# A helical minibinder against a protein-tyrosine-phosphatase

Target phosphatase sequence: MIKVLFVCLGNICRSPMAEAVFQNMIDTAGLSDQISIDSAGTGSWHIGEPAHRGTRAVLKKHNIDYTGSARQITRDDLNSFDYILAMDQSSLSNIRRLVNGTQAEIALFLHYAHKDGIVNTETVPDPYYDGRFDDVYDLVNKGCQALLKQIRATHHL

Starting binder sequence: MSEALKAVRQDFELFGDDRERRKARFQREVKNGELSPEEAKARRELMKEHFDDIERKLTKKFKRAAGGKNNEALLLSFISILYR

A model of the two together, with the target as the first chain:
């Protein structure tokens, strides 16, 4: 089982969106028995909250369901996930401060899409403060496409 | 200080860092003419609303971690992290 964790600050906007979009992609590809997906936040102030209504609205627009609740990343996550993907540089830095020896790939979520030339940025902007959820969805969708391509190539799926 | 209060302090530091980064980005966008006066006003109001909401949540978390004791000076020291 390949385990993938998406991480942002609050776990209500970006990382739940990535989780939902990627789950939909692996379901469509017939890989859901080989890839397990979760999301978490570096901050704790939204724990227990559903995804932001803007995230839920954009996912519904694309016929994707999400029913998860916000949680905070733990040290145990660093030892149990194969991919830990930060939505932005600050989340990446915060994850790396928690690391004490891990075999997980820790990277920016958009690293693979940026490497493949399908996006021109490595960071996903936070829509919490400006409401630009559709723009974020476009980046997340492209990021998930490139991530799946990378995982399939690396793990011979 | 207790492990619970240490965890709350870390949350104040994390949010303080995020608040500082967002204010700096907003100031650059205004300086570079990337926002109209109306957009800048709306963004400033939304940011204030969200920052105040998070501060309230962290203050409640502090009070629970303090076990109901009156730790006003310690709370003010945590709040000061947000305005550095």
């Amino acid at each position: 089982m390949i385990k993938v964790l998406f991480v942002c600050l609050g776990n209500i906007c970006r990382s739940p969106m990535a989780e939902a979009v990627f789950q939909n992609m692996i379901d469509t590809a017939g890989l859901s028995d080989q890839i397990s997906i979760d999301s978490a936040g570096t901050g704790s102030w939204h724990i227990g909250e559903p995804a932001h209504r803007g995230t839920r609205a954009v996912l519904k627009k694309h016929n994707i369901d999400y029913t998860g609740s916000a949680r905070q990343i733990t040290r145990d996550d660093l030892n149990s996930f194969d991919y830990i993907l930060a939505m932005d540089q600050s989340s990446l830095s915060n994850i790396r401060r928690l690391v004490n020896g891990t075999q997980a790939e820790i990277a920016l979520f958009l690293h693979y899409a940026h490497k493949d030339g399908i996006v021109n940025t490595e960071t996903v902007p936070d829509p919490y403060y400006d409401g630009r959820f559709d723009d974020v969805y476009d980046l997340v969708n492209k990021g998930c496409q490139a991530l799946l391509k990378q995982i399939r190539a690396t793990h011979h799926l | 200080m207790s492990e619970a209060l240490k965890a709350v302090r870390q949350d104040f530091e994390l949010f303080g860092d995020d608040r500082e980064r967002r204010k700096a980005r907003f100031q650059r966008e205004v300086k570079n003419g990337e926002l109209s006066p109306e957009e800048a006003k709306a963004r400033r109001e939304l940011m204030k609303e969200h920052f105040d909401d998070i501060e309230r949540k962290l203050t409640k978390k502090f009070k629970r971690a303090a076990g109901g004791k009156n730790n006003e000076a310690l709370l003010l020291s945590f709040i000061s992290i947000l305005y550095r």

The target site consists mostly of loops, with Ser44, Trp45 and Glu49 in one stretch and Asp126, Tyr128, Tyr129 and Asp130 in another. The 84-residue binder meets them with helices 1 and 2. All structures and binding outcomes here are computed, not measured. Each trial makes substitutions in the template, the best binder so far.

## Around the target's aromatic loops

Trial 1. Would p.His50Ile with p.Lys61Gln make the binder better?

Result: Probably, yes; the predicted gain is large, and this becomes the template. Binder Ile50 rests against target Tyr128 and Tyr129, as histidine does, but its nonpolar surface may suit the rings better. Binder Gln61 keeps lysine's hydrogen bond to target Ser44 and also bonds to that residue's backbone. Neither substitution can be credited alone.

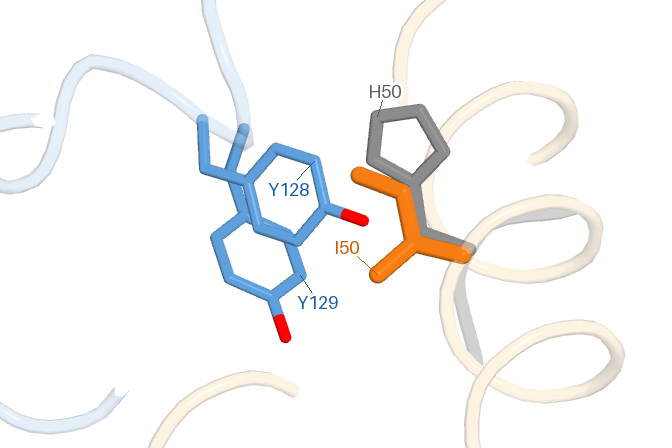
Binder p.His50Ile is shown with the old side chain gray, the new one orange, and target Tyr128 and Tyr129 blue. Only one of the repeated predictions is pictured each time, with dashes for its possible hydrogen bonds; the description keeps to bonds found in a majority of the models.

Trial 2. Which direction does binding move with p.Ile54Val and p.Lys57Arg?

Result: Sharply downward in the prediction; the template stays. Binder Ile54 touches target Trp45, whereas the shorter valine has no stable contact. Binder Arg57 still meets that ring but lacks lysine's salt bridge to target Glu49. Either loss could matter.

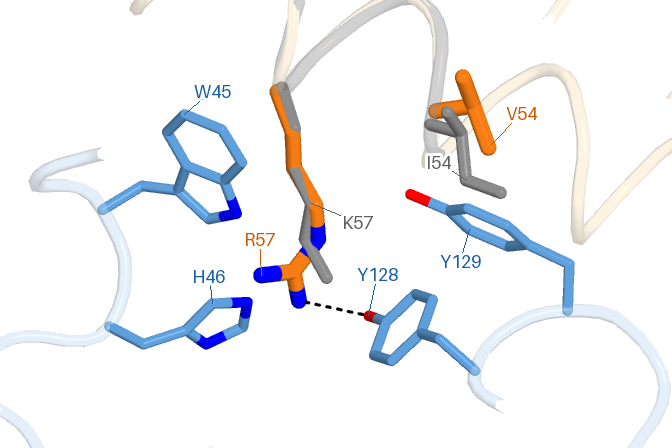
Binder p.Lys57Arg and p.Ile54Val appear with target Trp45, His46, Tyr128 and Tyr129, the template overlaid on the new pose.

Trial 3. What would you expect p.Asp11His, p.Leu14Lys, p.Leu46Lys and p.Phe51Asp to do to binding?

Result: They are predicted to weaken it greatly, so the template stays. The binder sits differently: its position 11 loses hydrogen bonds to target Ser44 and Gln72, and its positions 46 and 51 leave target Tyr129. Binder Lys14 gives up leucine's contact with target Trp45 and pairs with target Asp126. Charged groups plausibly make poor replacements for nonpolar ones beside these rings.

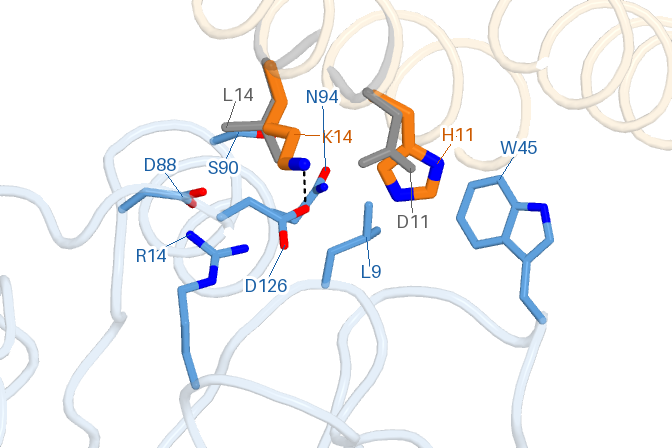
Binder p.Leu14Lys and p.Asp11His appear with target Leu9, Trp45 and Asp126, the template overlaid on the new pose.

Trial 4. Make a call on p.Leu14His, p.Arg21Asp, p.Ile50His and p.Leu58Phe: keep, cut, or indifferent?

Result: Cut; predicted binding is far worse. The variant cannot be placed reliably, so its contacts are unknown. In the template, binder Leu14 and Leu58 touch target Trp45, and binder Ile50 meets the target tyrosines, so both aromatic patches may be disturbed.

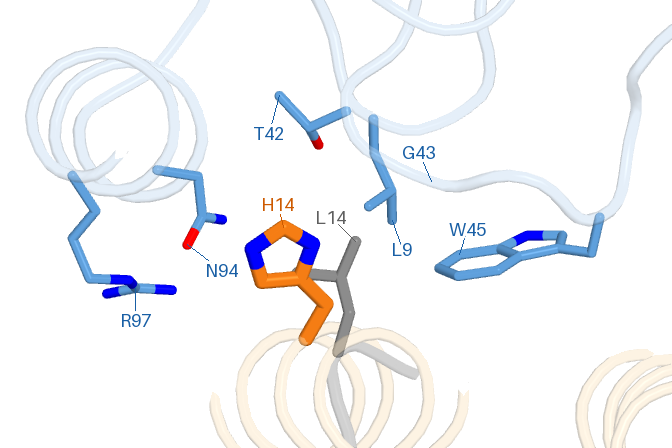
Binder p.Leu14His appears with target Leu9, Thr42 and Trp45.

Trial 5. Would p.Asp11Arg, p.Arg43Asn, p.Met47Trp and p.Phe51Trp improve the binder?

Result: Probably not; it is predicted to be much worse and is dropped. No dependable arrangement emerges. Arginine may disrupt binder Asp11's hydrogen bonds, and tryptophans may be too bulky where binder Met47 and Phe51 meet target Tyr129.

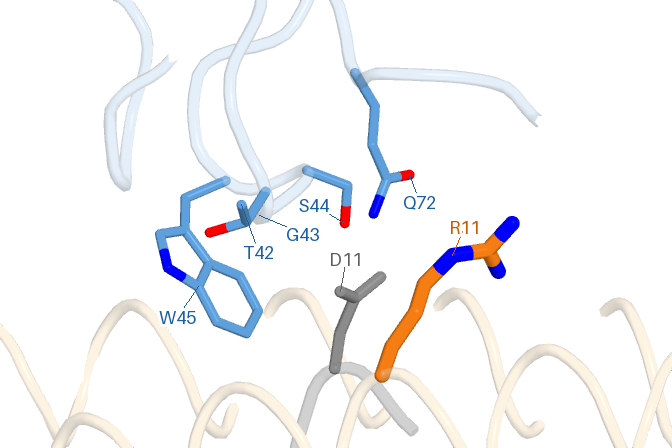
Binder p.Asp11Arg appears with target Ser44, Trp45 and Gln72.

Trial 6. Which way does binding move with p.Ile54Val alone?

Result: Steeply downward, as modelled; isoleucine stays. Binder position 54 again loses target Trp45. The pose shifts, and binder Gln61 loses a hydrogen bond to target Ser44. Valine is only one carbon smaller, which suggests that reaching the tryptophan helps seat the binder.

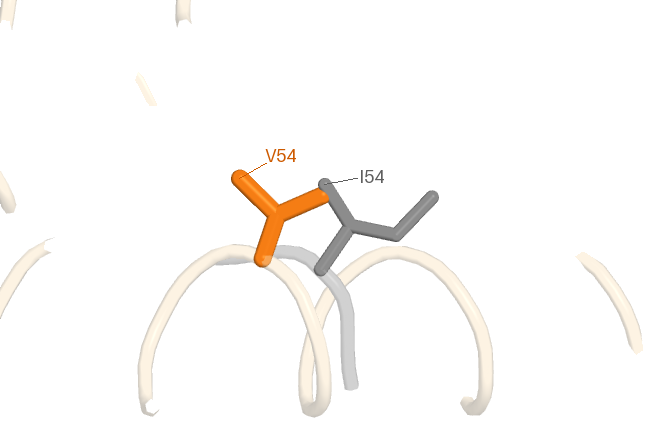
Binder p.Ile54Val appears with the template overlaid on the new pose and no target residue near enough to draw.

Trial 7. What, if anything, should p.Leu46Tyr with p.Ile54Leu do to binding strength?

Result: A large weakening is predicted, and the template stands. The variant's placement is uncertain. Tyrosine adds bulk where binder Leu46 meets target Tyr129, while leucine changes the branching beside target Trp45. Either might spoil the fit.

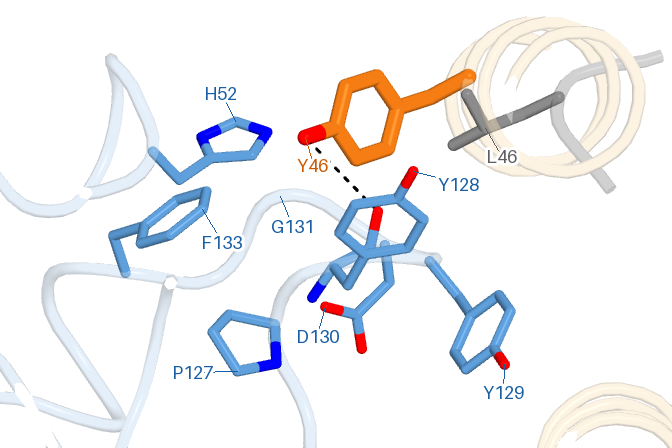
Binder p.Leu46Tyr appears with target Tyr128, Tyr129 and Asp130.

Trial 8. Keep, cut, or indifferent: p.Phe15Ala with p.Arg21Gln?

Result: Cut; computed binding worsens greatly, with no trustworthy pose to inspect. Alanine removes the ring that binder Phe15 lays against target Trp45. That is a plausible cause, although binder Arg21, which grazes target Ser90, changes too.

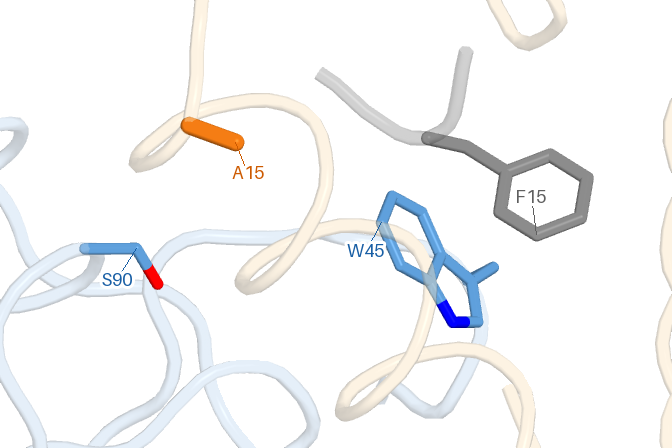
Binder p.Phe15Ala, laid onto the template's pose, appears with target Trp45 and Ser90.

## Helix 1 and the polar contacts

Trial 9. Would p.Gly16Ser make the binder better?

Result: Probably, yes; predicted binding improves, and serine enters the template. Neither residue holds a contact with the target, so the interface does not explain the gain. Serine is less flexible than glycine and might steady helix 1.

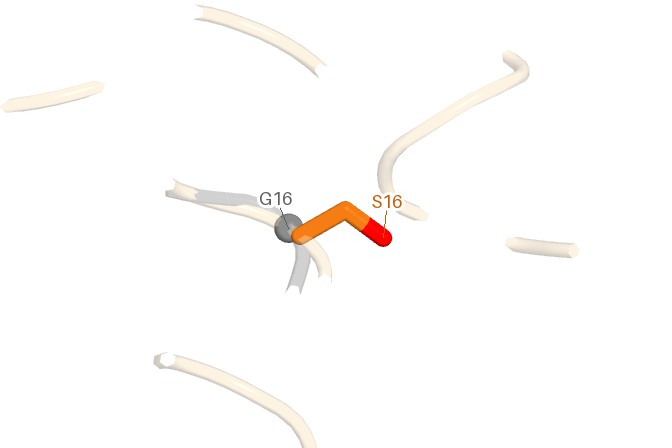
Binder p.Gly16Ser appears with no target residue near enough to draw.

Trial 10. Which direction does binding move with p.Arg21Ala?

Result: Downward, by prediction; arginine stays. Binder Arg21 only brushes target Ser90, and alanine loses even that. A long polar side chain may help here, though so faint a contact hardly explains the decline.

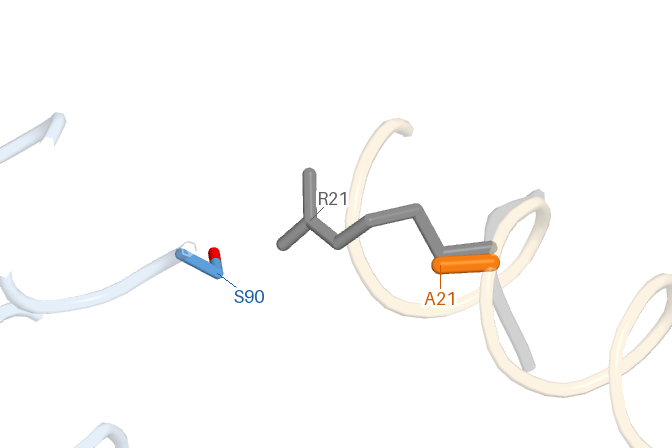
Binder p.Arg21Ala appears with target Ser90.

Trial 11. What would you expect p.Asp11Phe to do to binding?

Result: It is expected to weaken it severely and is dropped. Binder Asp11 hydrogen-bonds to target Ser44 and Gln72, which a phenylalanine side chain cannot do. The variant has no reliable placement, but this lone substitution suggests that a large nonpolar ring does not suit the spot.

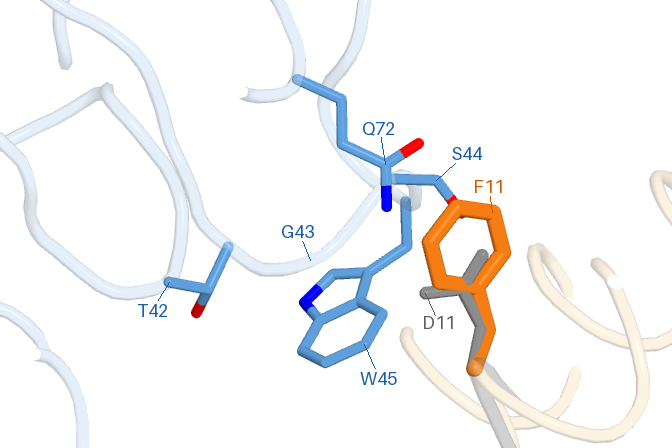
Binder p.Asp11Phe, laid onto the template's pose, appears with target Ser44, Trp45 and Gln72.

Trial 12. What is your call on p.Arg22Thr: keep, cut, or indifferent?

Result: Indifferent; predicted binding is about flat, and the template stays. Binder Thr22 still touches target Tyr129. Arginine's salt bridge to target Asp126 disappears, but so does its closeness to the positively charged target Arg14. The lost attraction and relieved repulsion may roughly cancel.

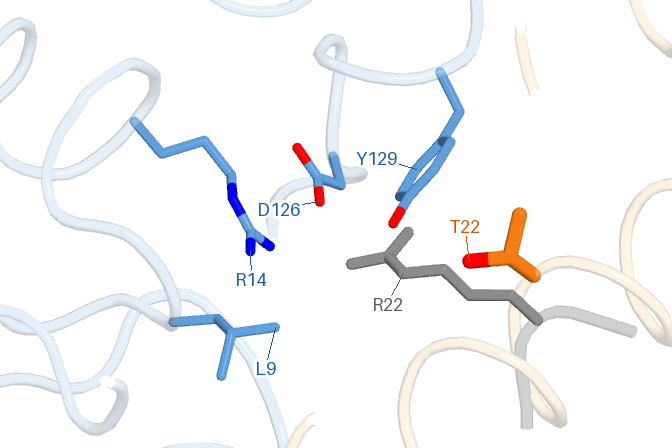
Binder p.Arg22Thr appears with target Arg14, Asp126 and Tyr129.

Trial 13. Would p.Arg43His improve the binder?

Result: Probably not; modelled binding is worse, so arginine stays. Binder Arg43 lies against target Asp130, whereas histidine only skims target Tyr129. Reaching the acidic residue seems worthwhile despite the like charge of nearby target Arg132.

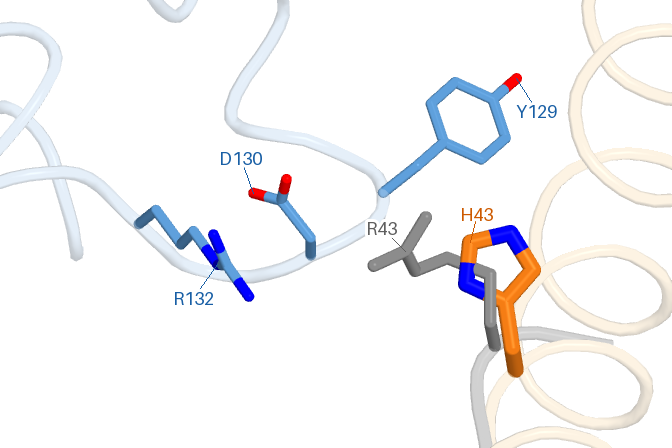
Binder p.Arg43His appears with target Tyr129, Asp130 and Arg132.

## The target's Ser44 loop and tyrosine pair

Trial 14. Which way does binding move with p.Asp11Pro, p.Phe15Tyr, p.Ile50Leu and p.Leu58Met?

Result: Far downward in the prediction; the template stands. The pose is too uncertain to read. Proline removes binder Asp11's hydrogen-bonding group and may distort helix 1, but the other substitutions all alter partners of the target's aromatic rings, so blame cannot be assigned.

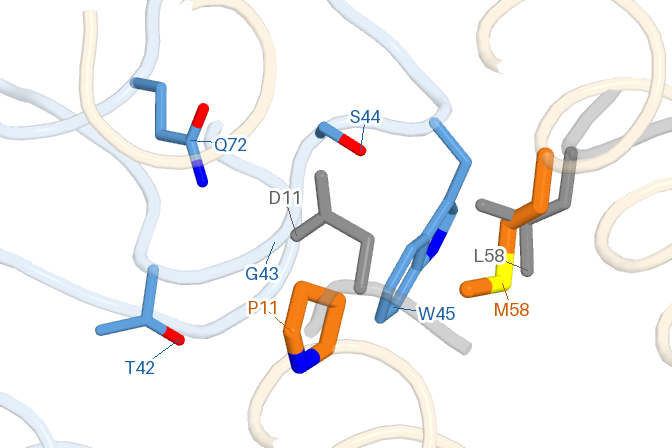
Binder p.Asp11Pro and p.Leu58Met appear with target Ser44, Trp45 and Gln72.

Trial 15. What should p.Asp11Gln, p.Ser16Gly, p.Arg22Val and p.Leu76Gln do to binding?

Result: They are predicted to strengthen it, and all enter the template, returning binder position 16 to glycine. Binder Gln11 gives up aspartate's bond to target Gln72, keeps one to target Ser44, and reaches the backbone of target Thr42 and Ser44. Its longer side chain can both donate and accept hydrogen bonds, which may suit this loop.

Binder Val22 retains target Tyr129 without arginine's charge interactions. Elsewhere, binder Arg21 hydrogen-bonds to target Ser90, and binder Arg25 forms a salt bridge with target Asp130, while binder Met47 leaves target Tyr129. Binder positions 16 and 76 make no lasting target contact. The gain belongs to the set.

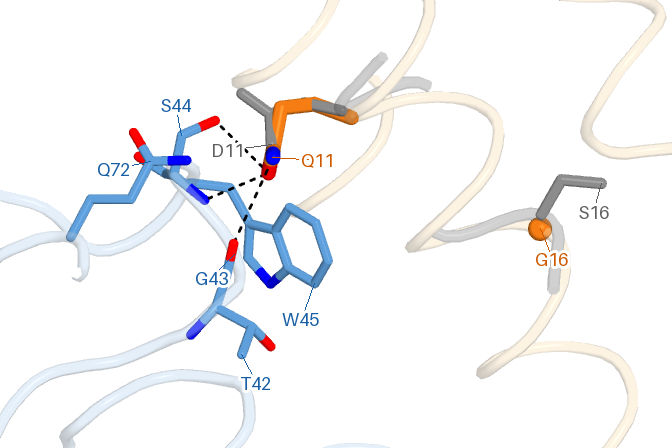
Binder p.Asp11Gln and p.Ser16Gly appear with target Thr42, Gly43, Ser44 and Gln72.

Trial 16. Keep, cut, or indifferent: p.Ile50Thr with p.Lys57Leu?

Result: Cut; predicted binding falls sharply. Binder Thr50 still meets target Tyr128 and Tyr129, but offers less nonpolar surface. Binder Leu57 loses the salt bridge to target Glu49 and only grazes target Trp45, while binder Gln11 loses its bonds to the target backbone. The same bridge is lost in trial 2, though never in isolation.

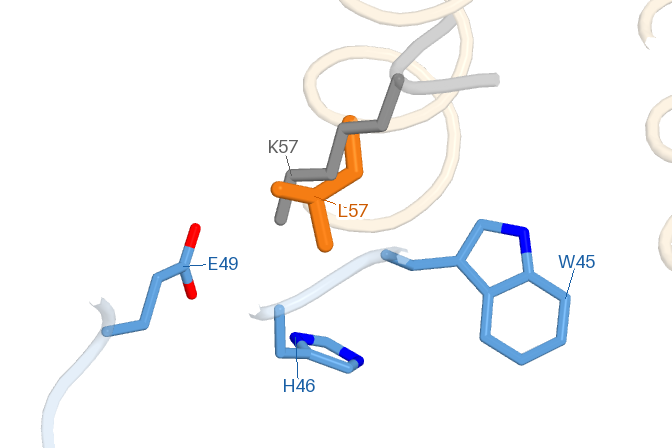
Binder p.Lys57Leu appears with target Trp45, His46 and Glu49.

Trial 17. Would p.Gln11Tyr, p.Arg21Ala, p.Arg43Lys and p.Leu46Asp make the binder better?

Result: Probably not; it is predicted to be far worse and is dropped. Without a credible pose, earlier trials offer the clues: a ring at binder position 11 and alanine at 21 each fare poorly alone. Aspartate also puts a charge where binder Leu46 meets target Tyr129.

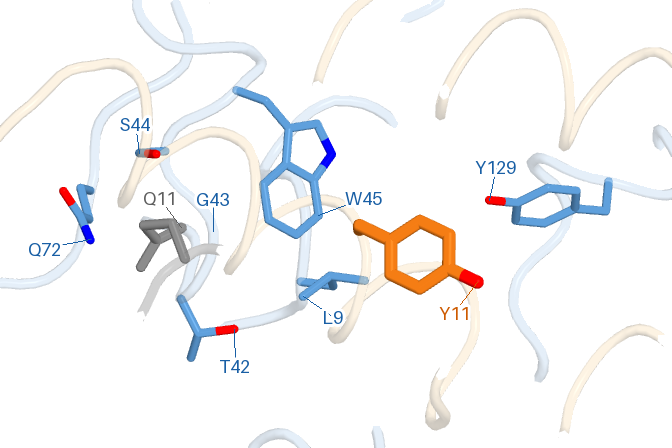
Binder p.Gln11Tyr, laid onto the template's pose, appears with target Thr42, Ser44 and Trp45.

Trial 18. Which direction does binding move with p.Asp18Tyr and p.Val22Ile?

Result: Downward, as computed; the template stays. Binder Tyr18 keeps contact with target Leu9 and replaces a like-charge approach to target Asp126 with a hydrogen bond. Binder Ile22, like valine, touches target Tyr129. That ring gains binder Arg25, Phe26 and Glu29 as partners but loses binder Ile50 and Phe51, and its backbone bond to binder Arg43 goes. The losses apparently outweigh the gains.

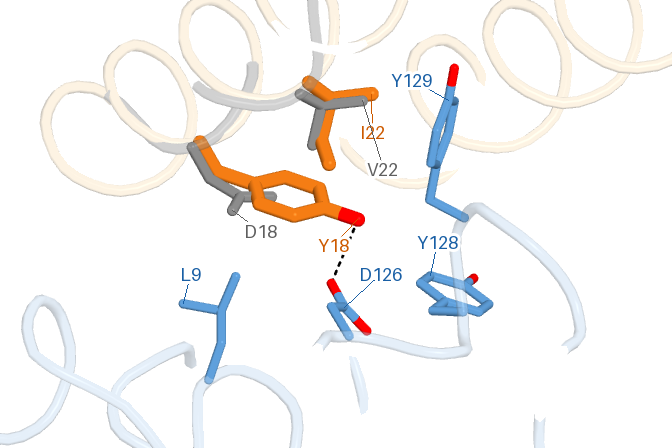
Binder p.Asp18Tyr and p.Val22Ile appear with target Leu9, Asp126, Tyr128 and Tyr129.

## The whole interface

The best design comes from trial 15 and is predicted to bind far better than the start. It carries p.Asp11Gln, p.Arg22Val, p.His50Ile, p.Lys61Gln and p.Leu76Gln.

Its sequence: MSEALKAVRQQFELFGDDRERVKARFQREVKNGELSPEEAKARRELMKEIFDDIERKLTKQFKRAAGGKNNEALLQSFISILYR

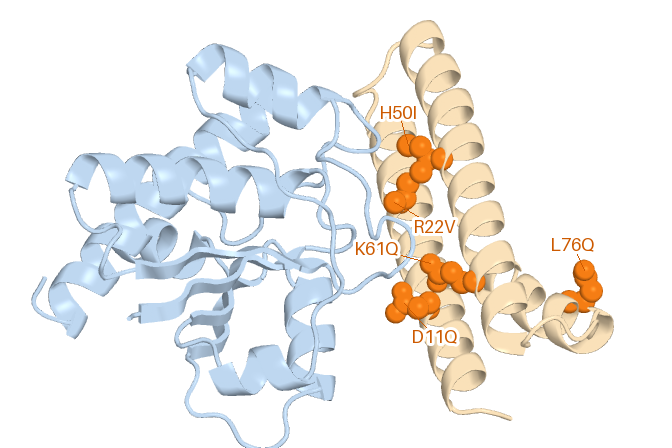
The final complex shows the target pale blue, the binder pale orange, and side chains differing from the start as orange spheres.

The predictions favor nonpolar cover for the target's rings: binder Leu14, Phe15, Ile54 and Leu58 around target Trp45, and binder Val22, Leu46, Ile50 and Phe51 around target Tyr129. Binder Ile54 has the most direct support, while position 22 tolerates losing its charge.

They also favor glutamines at binder positions 11 and 61 to hydrogen-bond with the target's Ser44 loop, and long basic side chains nearby: binder Lys57 toward target Glu49, binder Arg21 toward target Ser90, and binder Arg25 and Arg43 toward target Asp130.

In the binder, they disfavor shortening Ile54, Arg21 or Arg43 and placing an aromatic ring at position 11. Less certainly, because those substitutions come in groups, they disfavor adding charge or bulk to the nonpolar patches.